# Shaping a minibinder against the Obg domain

The target is the Obg domain of the GTPase Obg from Thermosipho africanus.

Target sequence: ADFIDRIVIYVKGGKGGDGSASFRHEKYVPKGGPDGGDGGNGGYVFLKANPNLSTLLSVSEKKKYIAENGENGKGKKMHGRNGKDVVIDVPVGTVVKDFETGEIIADLDKPGMVVCVARGGKGGRGNVHFKSSTMRAPKISERGFEGEERKLVLELKLL

The site is a patch of strands bearing aromatic and aliphatic side chains, bordered by loops rich in charged residues. The 70-residue binder meets it with three helices and the long loop between helices 1 and 2.

Starting binder: LSEEELKKFLKKTPPMIVPEGQEEEFEEFVKERAKEAFGEEKVEEAYEIMKKRQKKVLKRYRKSLRRKKR

Backbone model:
């Protein structure tokens, strides 16, 4: 049949980009100060109630929805771009449950409702953030953080 | 508020964008979850934390719409 009213999906926000541990290069200066930029945030995953859908069939085409990673930071204090978000359209009346606990985490019972089901990971800070009076040229930076990940049950209410 | 309990609460209560006129129902939903997690005395504090998180997520979602051009 072409009607699907219950599926299990995996969602994951993108990883944040790493901060950069770079240094300026200037004429006649052997070692410049730190200029590493921050990484961008990973993309988020959303579910959106779309009144034009009547089945979970389109969502069932993919079982895994993973948002784009953020880009790493660069020199010259250039920050990485945030990763692209994923928006998954579901029918109005879709109940979102946590797979492991069975607990309802959202009820998308009105058109246009949107829920964030996985946040992207935060971008890491570049080495500029770690400069101090005792560490004038830090070679360290933060790595980006992993995005949230969840396994969800999507269930279409019959009432 | 314990940081571990807050993390569990925020995971069970994802940020949502609701239609105009449905904000009160969403508020009640969030506060019931906060009451379950923290007890009645800390419900308002937890709700304010959730409101800040929701605002950031809404801003992110609106920015995402502009990048997609549909």
């Amino acid at each position: 049949a072409d009607f699907i009213d219950r599926i299990v999906i995996y969602v994951k926000g993108g990883k944040g980009g790493d901060g950069s541990a770079s240094f300026r290069h200037e004429k006649y200066v052997p070692k410049g100060g730190p200029d590493g930029g921050d990484g961008g945030n990973g993309g988020y995953v959303f579910l959106k109630a779309n009144p034009n859908l009547s089945t979970l069939l389109s969502v069932s085409e993919k079982k895994k929805y993973i948002a784009e990673n953020g880009e790493n930071g660069k020199g010259k204090k250039m920050h990485g771009r945030n990763g692209k978000d994923v928006v998954i359209d579901v029918p109005v009346g879709t109940v979102v449950k946590d797979f492991e606990t069975g607990e309802i985490i959202a009820d998308l019972d009105k058109p246009g409702m949107v829920v964030c089901v996985a946040r992207g990971g935060k971008g890491g800070r570049g080495n500029v953030h770690f400069k101090s009076s005792t560490m004038r040229a830090p070679k360290i930076s933060e790595r980006g953080f992993e995005g949230e990940e969840r396994k969800l049950v999507l269930e279409l209410k019959l009432l | 508020l314990s940081e571990e309990e807050l993390k569990k609460f925020l995971k069970k209560t994802p940020p949502m964008i609701v239609p105009e006129g449905q904000e009160e129902e969403f508020e009640e939903f969030v506060k019931e979850r906060a009451k379950e997690a923290f007890g009645e005395e800390k419900v308002e504090e937890a709700y304010e934390i959730m409101k800040k998180r929701q605002k950031k997520v809404l801003k992110r979602y609106r920015k995402s719409l502009r990048r997609k051009k549909r």

Every structure and binding effect here is computed, not measured. Each variant is made from, and compared with, the incumbent, the best design so far.

## The long loop and helix 3

Problem: What does the loop swap P19L do?

Solution: Computed binding goes down. Proline rests against target M113, whereas the leucine variant has no reliable pose. Losing proline's rigid ring may loosen the loop, though that is only an inference.

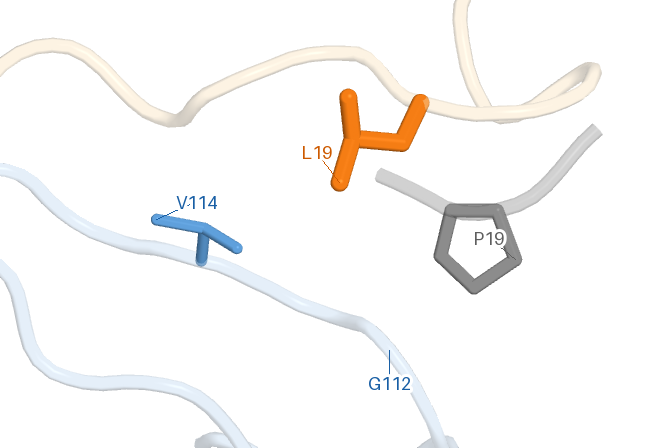
P19L near target G112 and V114, with the old binder overlaid on the new pose (old side chain gray, new orange, target blue). The close-ups each come from a single predicted structure, whose polar contacts are dashed; the discussion ignores those that don't recur across predictions.

Problem: How does Q22M+E32S+V57I+Y61W fare?

Solution: It ties in silico. On helix 3, tryptophan adds target K48 and V87 to tyrosine's contacts, while isoleucine trades target F46 for Y44. Loop position 22 still meets target K110, and position 32 stays unengaged. Binder R53 loses its salt bridge to target E148, so gains and losses may cancel.

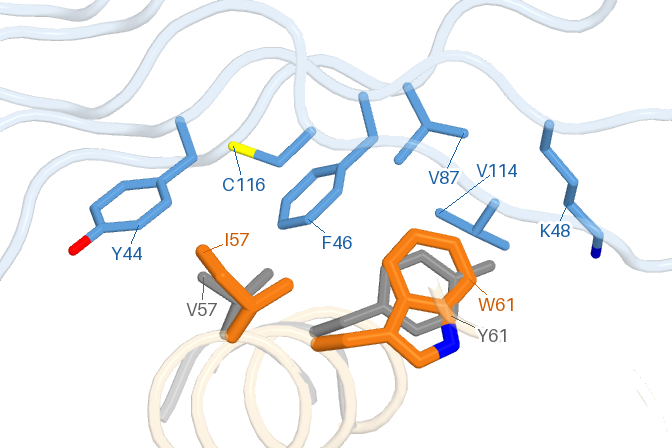
Y61W and V57I among target Y44, F46, K48 and V87.

Problem: What follows from P15I+I17F+V57M+K68R?

Solution: The modelled interaction gets stronger, making this the incumbent. Long, flexible methionine reaches target Y44 and R119 as well as F46 and C116, and arginine settles against target V87. Both loop positions keep their backbone hydrogen bonds, to target C116 and V114. This variant alone cannot apportion the credit.

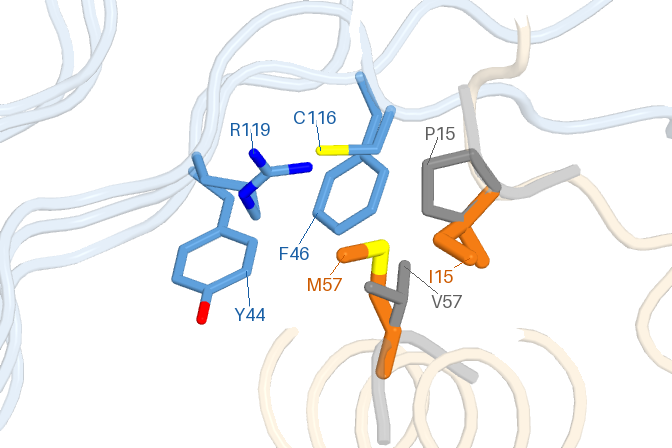
V57M and P15I with target Y44, F46, C116 and R119.

Problem: What about F17I+E25W, in the loop and helix 2?

Solution: The pair underperforms in silico. Removing glutamate breaks a salt bridge to target K110, and the binder docks differently, with tryptophan on target Y44, C116 and R119. The large ring may be competing for the patch that binder M57 occupies in the incumbent.

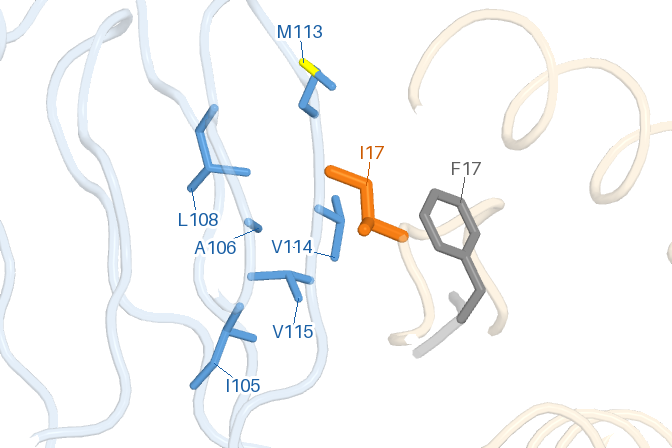
F17I near target A106, M113 and V115, with the old binder overlaid on the new pose.

Problem: And M57V alone, on helix 3?

Solution: The swap is computed to be unfavorable. Valine retains target Y44 and F46 but lets go of C116 and R119. This isolates position 57 and suggests that methionine's length lets it span a patch that shorter, branched side chains only partly cover.

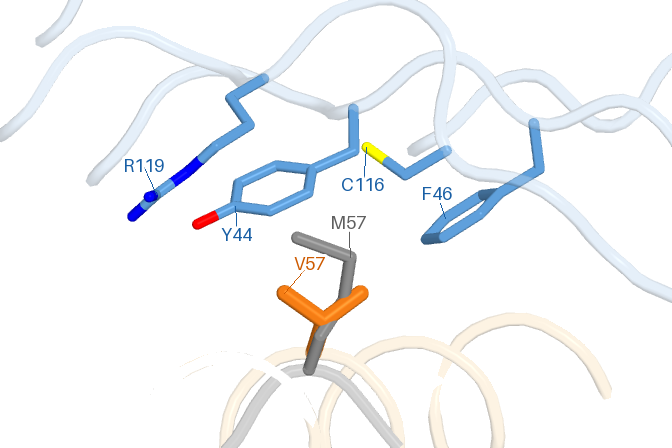
M57V against target Y44, F46, C116 and R119.

## The strand edge and neighboring target loops

Problem: Where does P14I+F17I+R53S+R67Y lead?

Solution: Computed binding drops steeply, and no dependable pose emerges. In the incumbent, P14 nestles against target I105 and V115, while R67 on helix 3 pairs with target E68. Tyrosine cannot supply that charge, but any of these swaps could contribute.

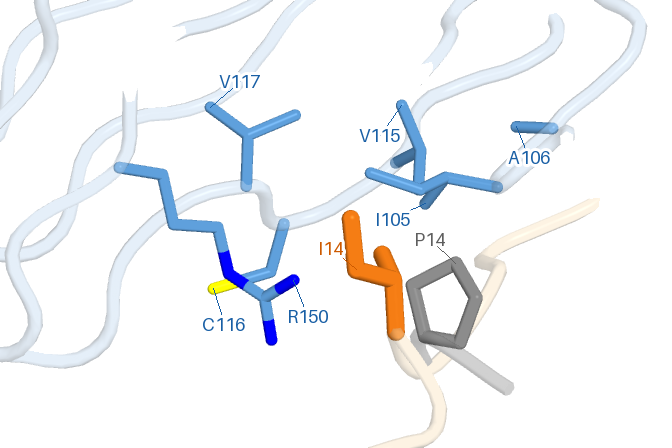
P14I beside target I105, V115 and R150.

Problem: How does P14M+I15Y+E25Y+R60I compare?

Solution: It underperforms badly in silico, leaving the docking uncertain. Binder R60 ordinarily forms a salt bridge with target D85 and hydrogen bonds to the backbone of target G42 and G83. Isoleucine's side chain can do neither, and Y25 gives up the charge facing target K110.

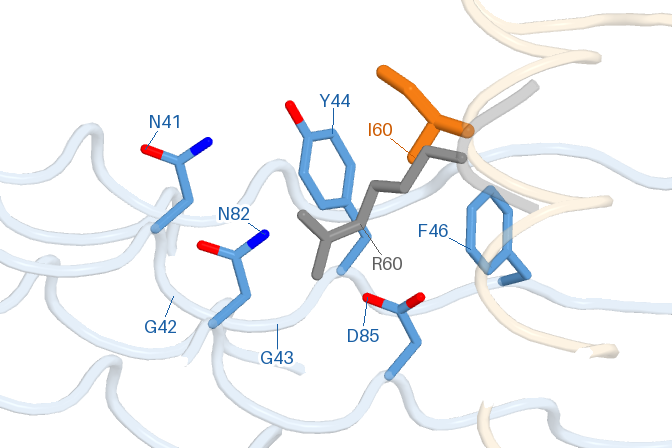
R60I near target G42, Y44 and D85.

Problem: What happens with P14M+R68F?

Solution: The modelled interaction gets much weaker, with no trustworthy pose. The swaps replace the proline lying on target I105 and V115 and the arginine lying on target V87. Proline may hold the loop in shape, though its effect is not isolated.

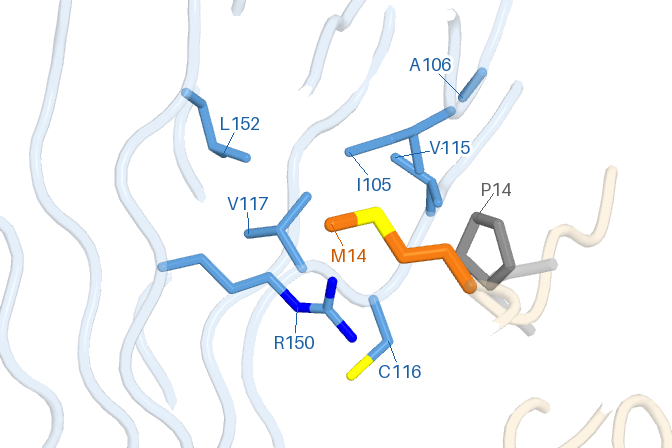
P14M among target I105, V115 and V117.

Problem: What comes of F17I+R67K?

Solution: Computed binding falls. Isoleucine preserves the backbone bond to target V114, but lysine keeps none of arginine's contacts, including the salt bridge to target E68 and hydrogen bond to target N82. Arginine's reach and broad hydrogen-bonding head may matter beyond its charge.

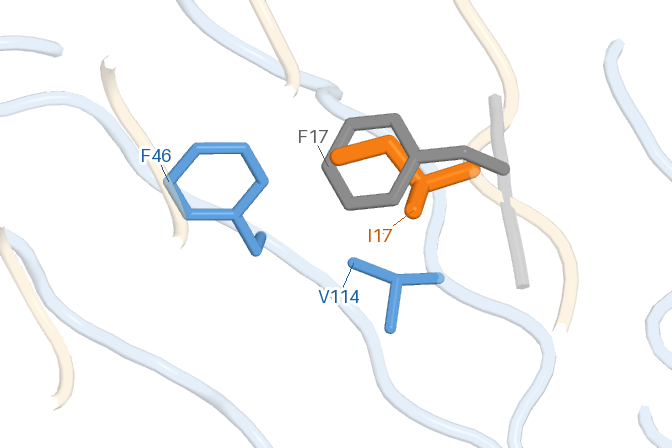
F17I beside target F46 and V114.

Problem: How about K11P+R67K, on helices 1 and 3?

Solution: This is computed to be very unfavorable, and the binder cannot be placed reliably. In the incumbent, K11 makes a backbone hydrogen bond to target R150. Proline could distort that helical backbone, compounding any cost of losing R67.

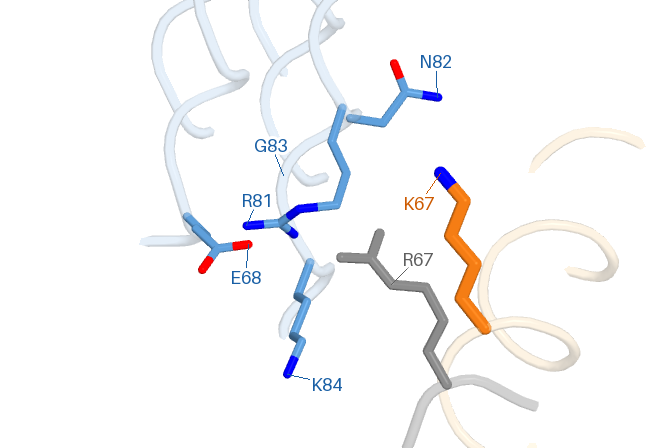
R67K near target E68, R81, N82 and K84.

Problem: What is the effect of M16D+P19N+R60N+S64H?

Solution: Computed binding goes far down, without a credible pose. Aspartate puts charge where methionine touches target M113 and V115, and helix 3 loses both the arginine and the serine that engage target D85. Either change could plausibly hurt.

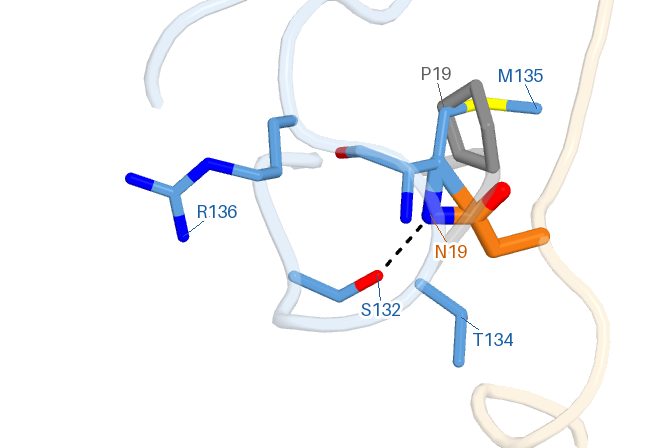
P19N near target S132, T134, M135 and R136, with the old binder overlaid on the new pose.

## The charged rim and central strands

Problem: What does L10E+F29R do on helices 1 and 2?

Solution: It outperforms in silico and becomes the incumbent. Hydrophobic residues that only graze the target give way to charged ones: glutamate pairs with target R119, and arginine hydrogen-bonds to the backbone of target I105. Either could account for the gain.

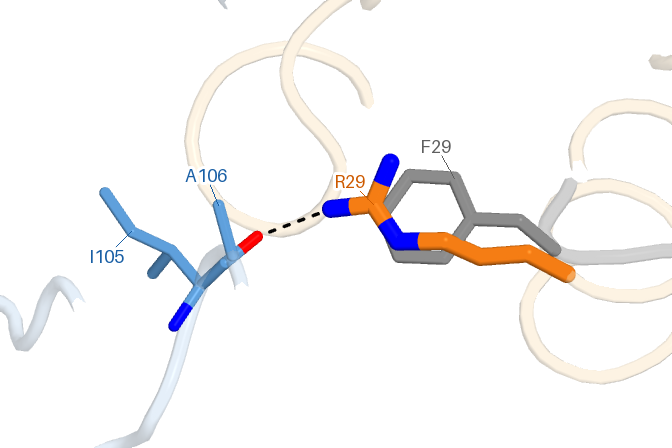
F29R beside target I105 and A106.

Problem: How does K11W+F17M+S64K+R70D turn out?

Solution: The modelled interaction weakens sharply, and its geometry is unresolved. The incumbent has K11 against target R150, F17 on target F46 and V114, and S64 bonded to target D85. Lysine might be too long for serine's place, but the contacts single out no cause.

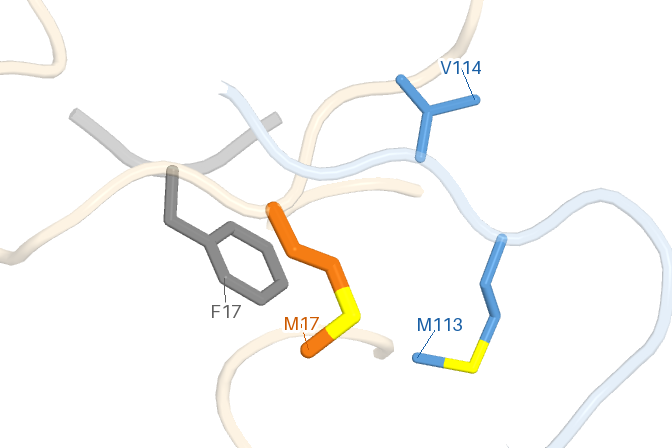
F17M near target M113 and V114, with the old binder overlaid on the new pose.

Problem: And E10D+P14I+I15Y+R67W?

Solution: It underperforms by a wide margin in silico. The shorter aspartate loses the salt bridge to target R119, while tryptophan keeps target R81 but forfeits E68 and N82. Binder I14 touches more of the target than proline does, a reminder that extra contact need not improve a design.

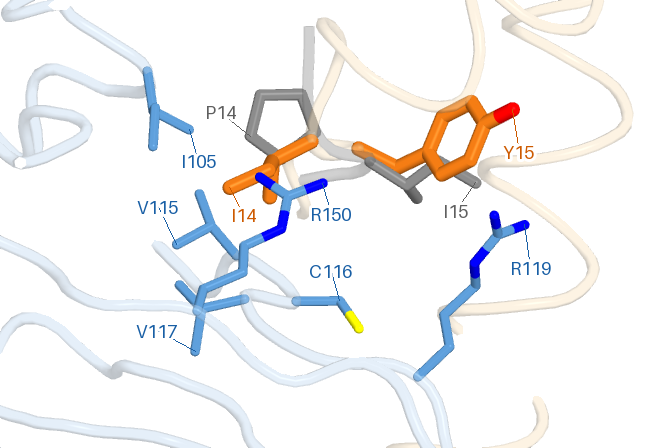
P14I and I15Y with target I105, V115, C116 and R150.

Problem: What results from E10Q+S64H?

Solution: The pair is computed to be strongly unfavorable, with no settled pose. Glutamine lacks the charge that complements target R119, and histidine may crowd target D85 where the small serine hydroxyl fits.

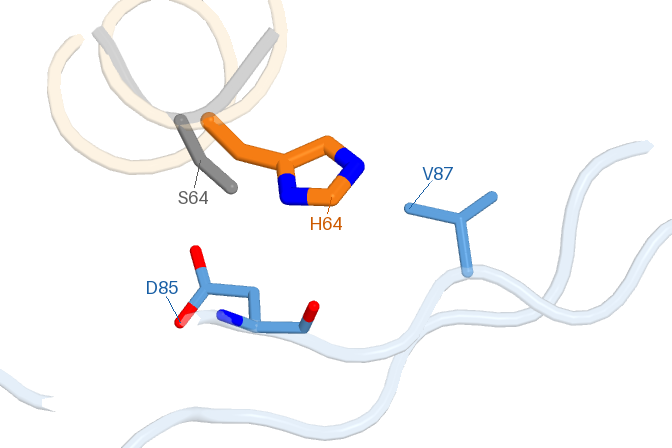
S64H beside target D85 and V87.

Problem: Where does E10L+F17I land?

Solution: Computed binding holds about level, and the incumbent stays. The salt bridge to target R119 and the ring's contact with target F46 disappear. New links from binder K12 to target E103 and binder R29 to target D107 may compensate. Neither E10 nor F17 appears indispensable.

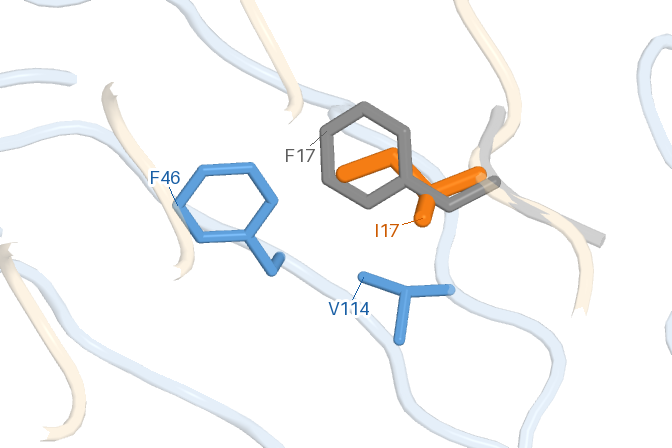
F17I with target F46 and V114.

Problem: What does the loop variant M16S+P19K+Q22D+E23D do?

Solution: The modelled interaction scarcely changes. Positions 16 and 19 release target M113, and position 22 leaves target K110, but D23 forms a salt bridge with that lysine, perhaps offsetting the losses. In this company, binder P19 is replaceable.

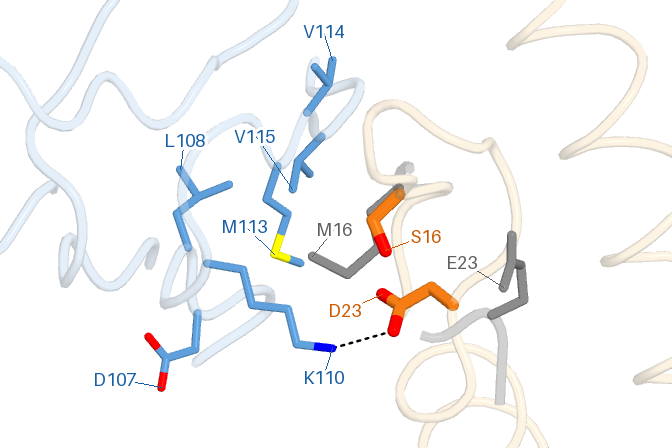
M16S and E23D near target K110, M113 and V115.

Problem: How does K12H fare on helix 1?

Solution: Computed binding goes up, and the swap is carried forward. Lysine only brushes the target, whereas histidine lies against target E103 and hydrogen-bonds to it. The compact ring probably holds its polar group in place better than a flexible chain does.

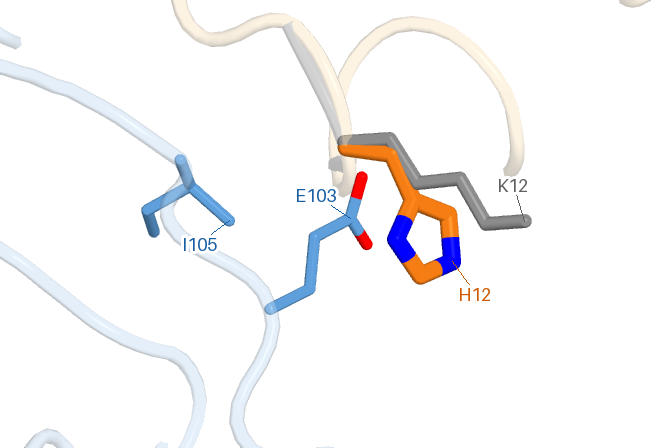
K12H beside target E103 and I105.

Problem: What does Y61W do by itself on helix 3?

Solution: It is computed to be roughly neutral and is not kept. Tryptophan retains target F46 and V114 and adds K48 and V87. Meanwhile binder R68 leaves target V87 and binder H12 loses its packing against target E103, so the larger ring may merely redistribute contact.

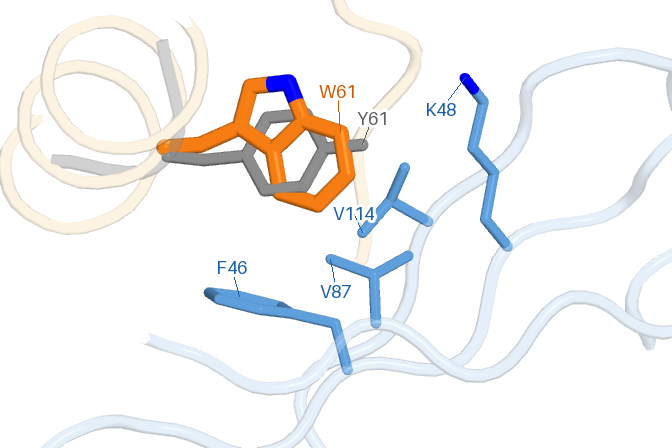
Y61W among target F46, K48, V87 and V114.

## The whole interface

The best design carries L10E+K12H+P15I+I17F+F29R+V57M+K68R. It far outperforms the start in silico, although confidence in its predicted interface is only moderate.

Final binder: LSEEELKKFEKHTPIMFVPEGQEEEFEERVKERAKEAFGEEKVEEAYEIMKKRQKKMLKRYRKSLRRRKR

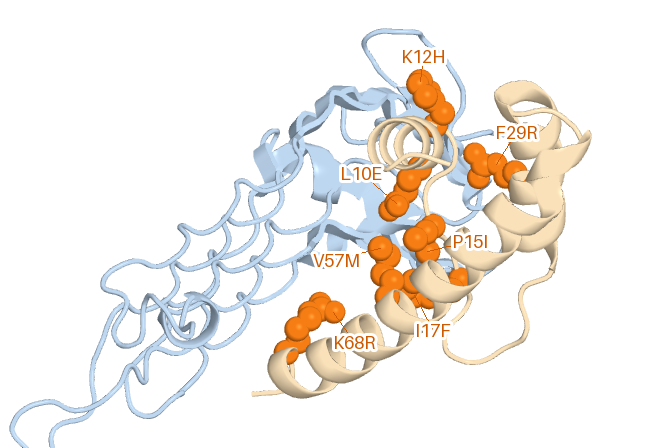
The final complex, with the target pale blue, the binder pale orange and side chains changed from the start as orange spheres.

The predictions favor a binder loop whose backbone at positions 15 and 17 pairs with target C116 and V114, supported by nonpolar side chains. On helix 3, they favor a long, flexible hydrophobic residue at 57, spanning target Y44, F46, C116 and R119. Either tyrosine or tryptophan serves at 61.

Around that center, they favor well-placed polar groups: histidine at binder position 12 for target E103, arginine at 60 and serine at 64 for target D85, and arginine at 67 for the target loop around N82. Binder E10 and R29 help as a pair, though E10 appears replaceable. Of the swaps kept, only those giving M57 and H12 have support from single-swap comparisons.

The same predictions discourage valine at 57 and leucine at 19. Variants replacing binder K11, P14, R60, S64 or R67 all lose computed binding, but always alongside other swaps, so keeping those residues is prudent even though their separate contributions remain unknown.